Side-chain choices in a minibinder against a treble-clef zinc-finger domain

How can a small helical protein cover exposed nonpolar side chains while also accommodating the charged groups and backbone atoms beside them? That is the problem posed by this site, a patch of strands and loops on an Actinomycetes protein containing an elongation factor G-binding protein C-terminal treble-clef zinc-finger domain.

Target sequence: MDALTDKQIRRSMVNCSRGEADRMTIPFDVTGLDWDTLDFLGWTDPKAPLRAYIVAWHDGEPVGIGLRVADSQGTRRLAGLCGLCRSTRTGMVKLFTARRATKASQEWNSLGMYMCADLACSKYARLEKATGDFMPDGTLGADERAAGLRVRVGRFLGEVLSAS

Starting minibinder, 80 residues: GETYFEAYAKLSPEDKEALVEALIVVLQSKDIEELSKISFDRFKAIGKKQLPGYYAGVSDATIRRMHRAALLFIREKAAR

Computed backbone of the complex, before any changes:
Amino acid sequence: MDALTDKQIRRSMVNCSRGEADRMTIPFDVTGLDWDTLDFLGWTDPKAPLRAYIVAWHDGEPVGIGLRVADSQGTRRLAGLCGLCRSTRTGMVKLFTARRATKASQEWNSLGMYMCADLACSKYARLEKATGDFMPDGTLGADERAAGLRVRVGRFLGEVLSAS
Amino acid sequence: GETYFEAYAKLSPEDKEALVEALIVVLQSKDIEELSKISFDRFKAIGKKQLPGYYAGVSDATIRRMHRAALLFIREKAAR
Repeated sequence: MDALTDKQIRRSMVNCSRGEADRMTIPFDVTGLDWDTLDFLGWTDPKAPLRAYIVAWHDGEPVGIGLRVADSQGTRRLAGLCGLCRSTRTGMVKLFTARRATKASQEWNSLGMYMCADLACSKYARLEKATGDFMPDGTLGADERAAGLRVRVGRFLGEVLSAS
Repeated sequence: GETYFEAYAKLSPEDKEALVEALIVVLQSKDIEELSKISFDRFKAIGKKQLPGYYAGVSDATIRRMHRAALLFIREKAAR
């Protein structure tokens, strides 16, 4: 993906208050990332471990969302399947929830997605010979899996942006 | 017998997508033994109720092929 600055990331948040976006912890140097290998940027807040964020380009604009991490005890027992990269990576899939961005409804609702716990989905989509990973669409090449990942990220962001 | 990838390969591109989306939901259950025995009716209900964008208008014959592939996937995954 094209690179984003710290300021662009904070201003891209569509389901957070401006105060939350300004105060969120980004626990890495944004300028040091290998942006060319990312389909989206995702991280967990080390100061608030049940909070996570993802950011991607969506229809030519940076779009970021805040997420909540659900209790992951069930995922330790089951080799989950990531809804974004479709990796079955060893026991490390969690349910993430996002509030919808729209103010058109008085109803507050959240959208859920099962994702890799470390949000490193772009890496897993590009692995050709991951030991112990039994992917259901494992006949696809790495480029096809990465393209599918981008489509599914865009769909999820679109759902968060859509009116309820 | 037939492997998961042999059953998967027989599905259309649209049916492959619908199968994988159903697997994402099904594999979140806490009981792996129950998953390896998931009934056709329960698999169909997950598809129709939770994934209507993928499963609306899909015939029972197609869902039966997906269900067979899903059982193969779950059993091969559990054996690893």

All structures and binding outcomes described here come from computation, and none has been measured. Every substitution is in the binder, and each mutant is built from and compared with the current lead, initially the starting design.

What happens with Leu27Trp in helix 2 and Asp31Val in the following loop?

Prediction: The stability of the complex is predicted to stay about the same, and the current lead is kept. Tryptophan retains leucine's contact with target Leu81, reaches target Arg77 and hydrogen-bonds to the backbone of target Ala79. Position 31 has no steady contact in either form. Other contacts form nearby, but binder Ile32 leaves target Leu78, so gains and losses may cancel.

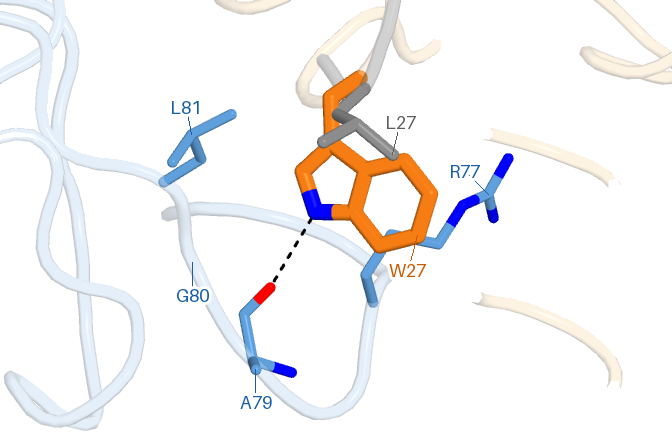
Leu27Trp, with the old side chain gray, the new one orange, and target Arg77, Ala79, Gly80 and Leu81 blue. In every panel, a dashed line is a polar contact in that particular model; the text counts only contacts that most of the models share.

How does Leu23Phe, also in helix 2, fare?

Prediction: It is predicted to destabilize the complex severely. Leu23 only grazes target Leu81 and Pro136, and the mutant cannot be placed reliably on the target. The rigid ring may not fit the space that leucine occupies.

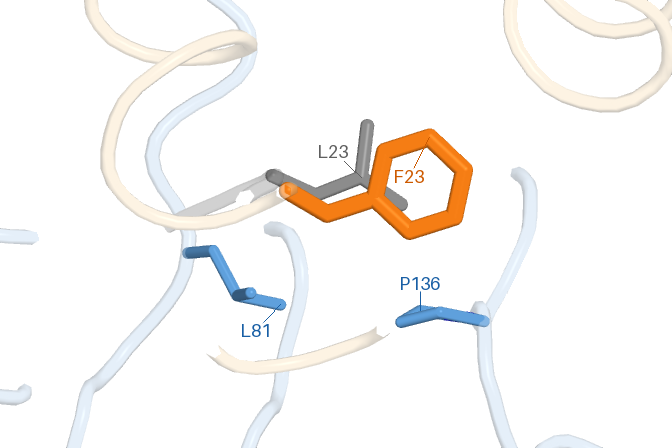
Leu23Phe beside target Leu81 and Pro136.

What does Lys77Leu do in helix 5?

Prediction: This substitution is predicted to stabilize the complex, and the mutant becomes the current lead. Lysine lies against target Thr88 and Phe134; leucine keeps both and adds target Ala79. A branched hydrocarbon probably suits this largely nonpolar patch better than a flexible chain ending in a charge.

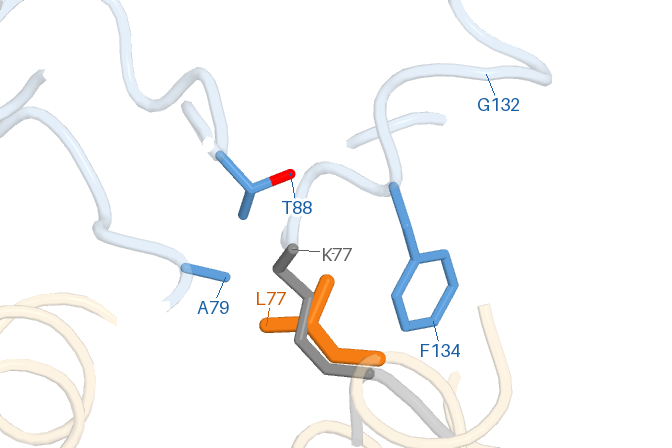
Lys77Leu with target Ala79, Thr88, Gly132 and Phe134.

What follows from pairing Val20Glu with Leu23Gly in helix 2?

Prediction: Together they are predicted to destabilize the complex greatly. Val20 normally rests on target Arg86 and Pro136, but this mutant has no dependable bound arrangement. Glutamate may bury a charge against the proline, while glycine removes a side chain and tends to loosen helices. Either could be responsible.

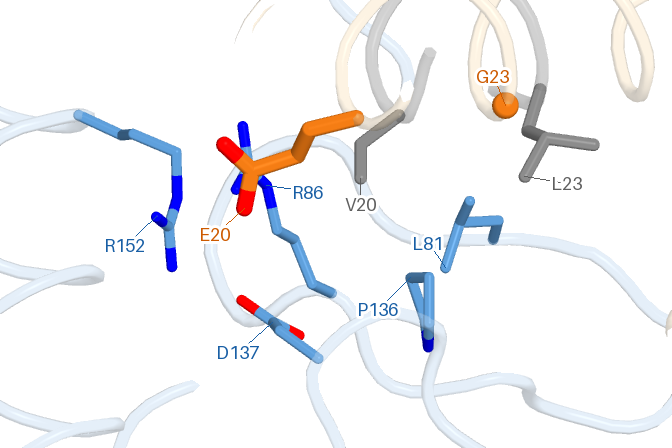
Val20Glu and Leu23Gly laid onto the earlier design's pose, near target Leu81, Arg86, Pro136 and Asp137.

How does the complex respond to Tyr4Met in helix 1 with Val20Trp?

Prediction: A large destabilization is predicted. Methionine still touches target Phe134 and Pro136, but loses tyrosine's hydrogen bond to the Pro136 backbone. Tryptophan keeps valine's partners and adds target Leu81. The missing bond, crowding by the large ring, or both may outweigh the added contact.

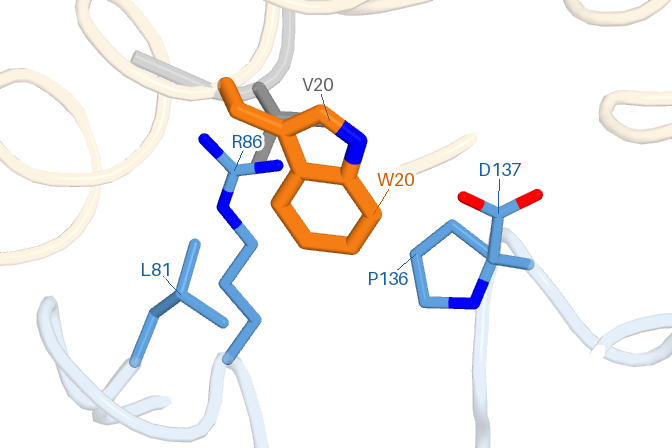
Val20Trp among target Leu81, Arg86, Pro136 and Asp137.

What is the effect of Glu17Gln and Ile24Met, both in helix 2?

Prediction: The pair is predicted to destabilize the complex strongly. Neutral glutamine gives up the salt bridge to target Arg86. Methionine stays on target Leu81 and Gly83 but loses isoleucine's contact with target Tyr114. Charge pairing and packing change together, so their costs cannot be separated.

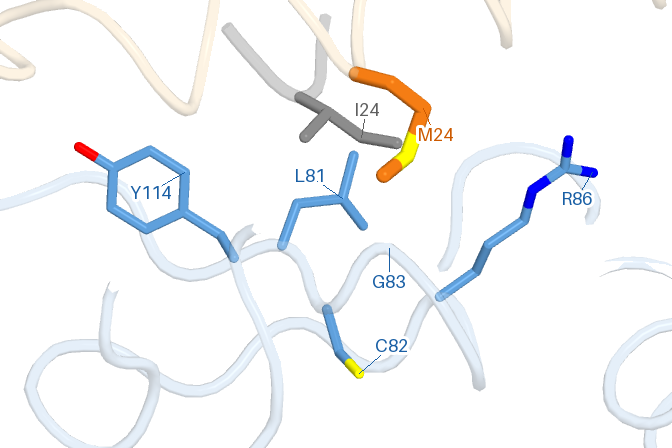
Ile24Met with target Leu81, Cys82, Gly83, Arg86 and Tyr114.

What about Glu17Asp combined with Glu76Arg in helix 5?

Prediction: This mutant is predicted to destabilize the complex. Aspartate preserves the salt bridge to target Arg86, and arginine lies against target Phe134 as glutamate does, although binder Arg80 loses its contact with that ring. The shorter acid may pair less comfortably, or Arg76 may repel Arg80; the contacts do not settle it.

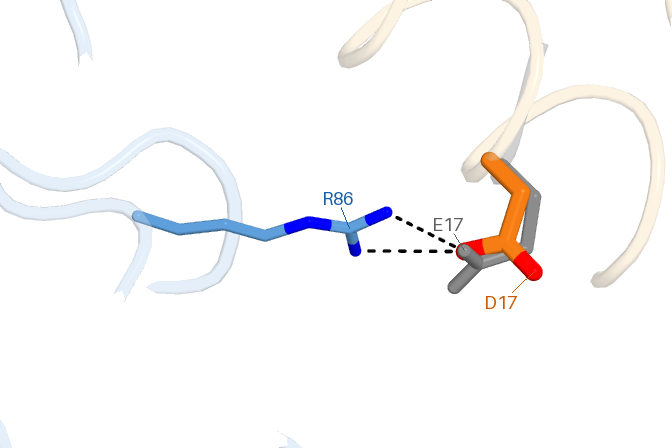
Glu17Asp and target Arg86.

How does Leu77Asn compare with the current lead?

Prediction: It is predicted to destabilize the complex sharply. Asparagine keeps target Phe134 but loses target Ala79 and Thr88. Because it is close to leucine in size yet polar, this single substitution suggests that the patch rewards nonpolar packing.

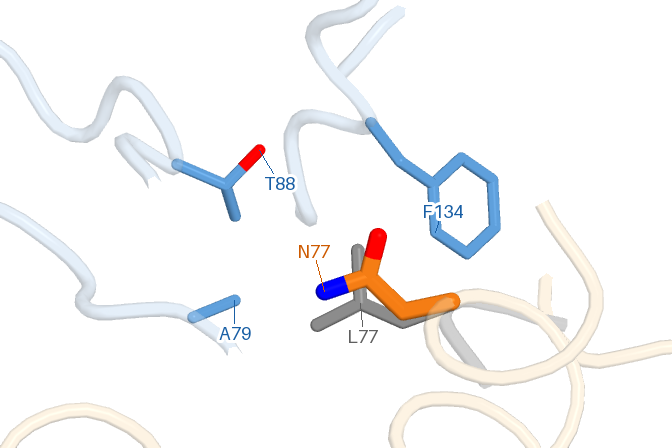
Leu77Asn near target Ala79, Thr88 and Phe134.

What results from Leu27Phe together with Leu77Thr?

Prediction: These substitutions are predicted to destabilize the complex. Phenylalanine keeps target Leu81 and adds target Ala79, while the short threonine loses leucine's packing and merely brushes target Phe134. The loss at position 77 is a plausible cause, given the asparagine result, but it is not isolated here.

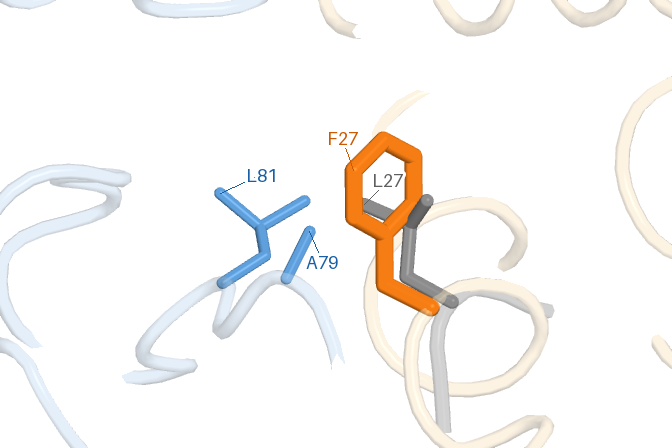
Leu27Phe beside target Ala79 and Leu81.

What if Glu17Arg accompanies Arg80Phe at the binder's C terminus?

Prediction: The complex is predicted to be heavily destabilized. No trustworthy placement emerges for the mutant. In the current lead, Glu17 pairs with target Arg86 and Arg80 rests on target Phe134. Arginine at position 17 would probably turn attraction into repulsion, while the part played by Phe80 is unknown.

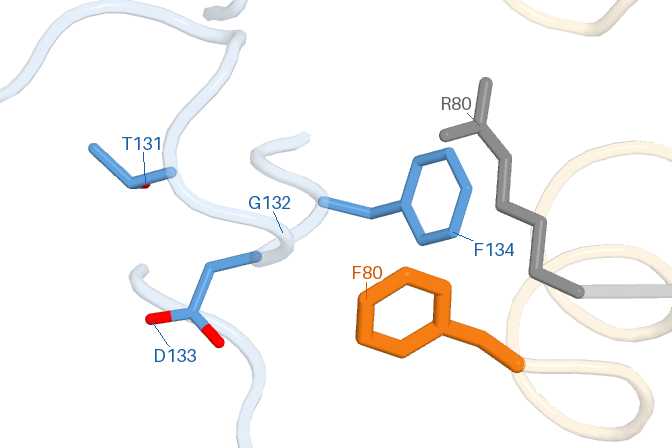
Arg80Phe with target Thr131, Gly132, Asp133 and Phe134.

How do Ile24Val and Leu27Phe perform as a pair?

Prediction: They are predicted to destabilize the complex. Valine, one carbon smaller, holds target Leu81 and Gly83 but no longer reaches target Tyr114. Phenylalanine again adds target Ala79. Both replacements for Ile24 lose the tyrosine, which suggests that this contact matters, though neither is tested alone.

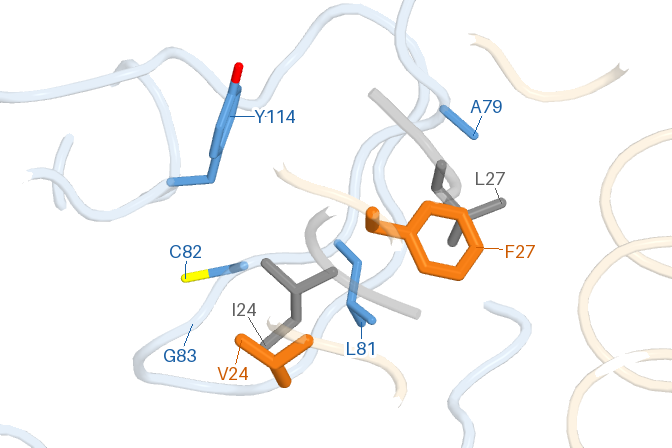
Ile24Val and Leu27Phe with target Ala79, Leu81, Gly83 and Tyr114.

What comes of Tyr8Leu in helix 1 plus Leu77Tyr?

Prediction: Destabilization is the predicted result. Position 8 loses its packing against target Asp137 and only skims target Pro136. Tyr77 retains leucine's partners and adds a hydrogen bond to target Thr90. That bond may be too little to repay the loss at position 8, or the larger ring may carry its own cost.

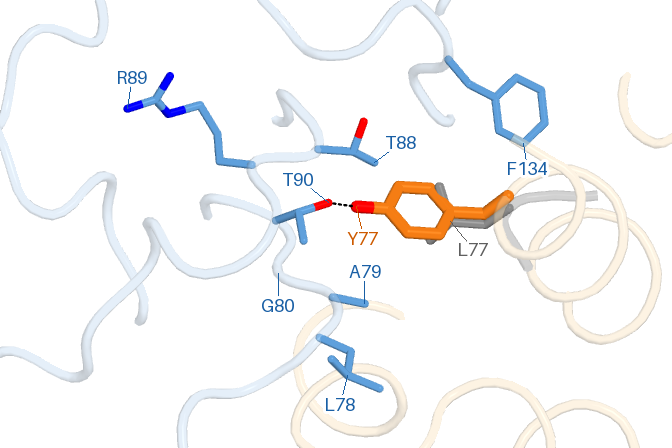
Leu77Tyr among target Ala79, Thr88, Thr90 and Phe134.

What do Val20Ile and Gln28Asn do in helix 2?

Prediction: The pair is predicted to stabilize the complex, and both join Leu77 in the current lead. Isoleucine keeps target Arg86 and Pro136, perhaps filling the space more fully. Asparagine stays against target Tyr114 and adds a hydrogen bond to the backbone of target Leu81, which its shorter amide may be well placed to reach. Binder Leu35 also gains contact with target Leu78. Neither substitution can take sole credit.

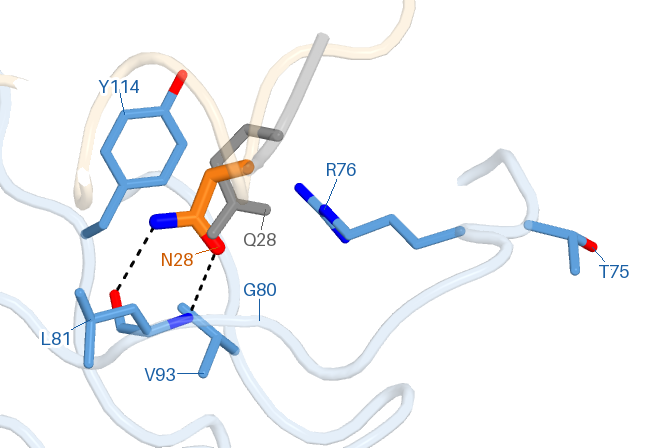
Gln28Asn with target Gly80, Leu81, Val93 and Tyr114.

How does Ile20Arg affect the complex?

Prediction: It is predicted to destabilize the complex greatly. Arginine keeps isoleucine's partners and forms a salt bridge with target Asp137, but it also brings a positive charge close to target Arg86. Repulsion and the cost of shielding a charge from water probably exceed the benefit of the new bridge.

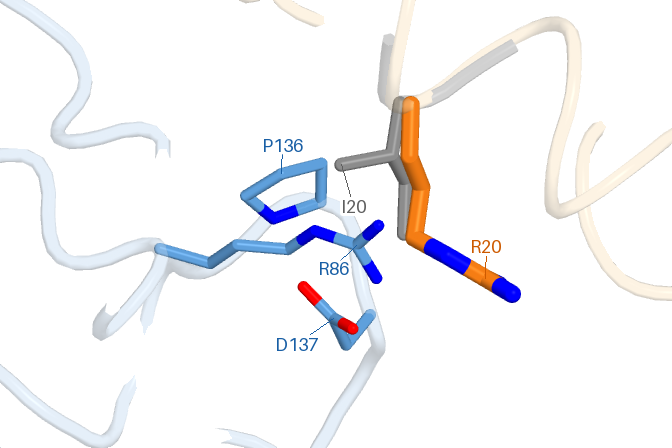
Ile20Arg beside target Arg86, Pro136 and Asp137.

What happens with Glu33Ile and Leu35Pro, loop positions beyond helix 2?

Prediction: This mutant is predicted to stabilize the complex and becomes the current lead. Glu33 has only a glancing contact with target Arg77, and isoleucine finds no steady partner. Proline rests on target Leu78, as leucine does. These contacts do not explain the gain, although proline may restrict the loop to a suitable shape.

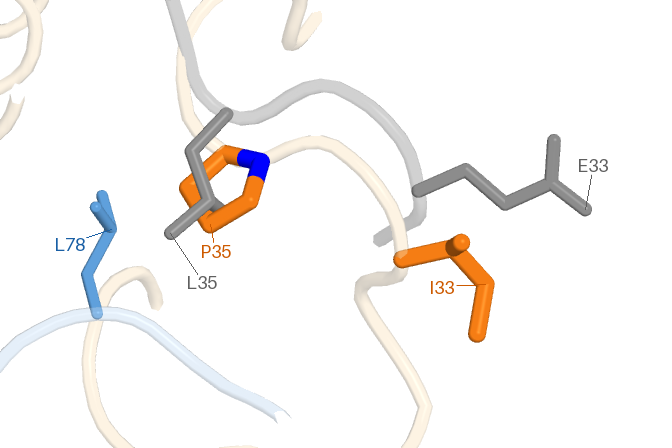
Leu35Pro and Glu33Ile with target Leu78.

The best design of the series carries Val20Ile, Gln28Asn, Glu33Ile, Leu35Pro and Lys77Leu. It is predicted to form a far more stable complex than the starting design, and its interface is modelled with confidence.

Final sequence: GETYFEAYAKLSPEDKEALIEALIVVLNSKDIIEPSKISFDRFKAIGKKQLPGYYAGVSDATIRRMHRAALLFIRELAAR

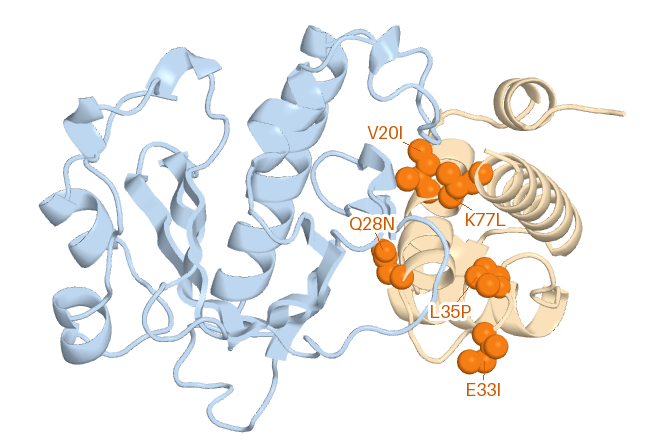
The whole final complex, with the target pale blue, the binder pale orange and side chains that differ from the start as orange spheres.

The predictions favor a binder whose helix 2 combines closely fitted aliphatic side chains with well-placed polar ones. Ile20 covers target Arg86, Pro136 and Asp137, Ile24 spans target Leu81, Gly83 and Tyr114, and Leu27 also meets target Leu81. Around them, Glu17 and Glu21 pair with target Arg86, and Asn28 hydrogen-bonds to the target backbone. Ile33 and Pro35 are favored as a pair in the loop.

The target loop from Phe134 to Gly138 is met by the binder's aromatic Tyr4, Phe5, Tyr8 and Phe73, with Tyr4 supplying a backbone hydrogen bond. Binder Glu76 and Arg80 also lie against target Phe134. At position 77, the predictions favor a medium-sized nonpolar side chain that reaches target Ala79, Thr88 and Phe134.

The clearest things to avoid are arginine at binder position 20, phenylalanine at 23 and a small polar residue at 77. Paired substitutions also argue, less directly, against replacing Glu17, Ile24 or the helix 1 tyrosines, and against glutamate or tryptophan at 20. Larger rings often add contacts here, yet no mutant that introduces one is predicted to stabilize the complex.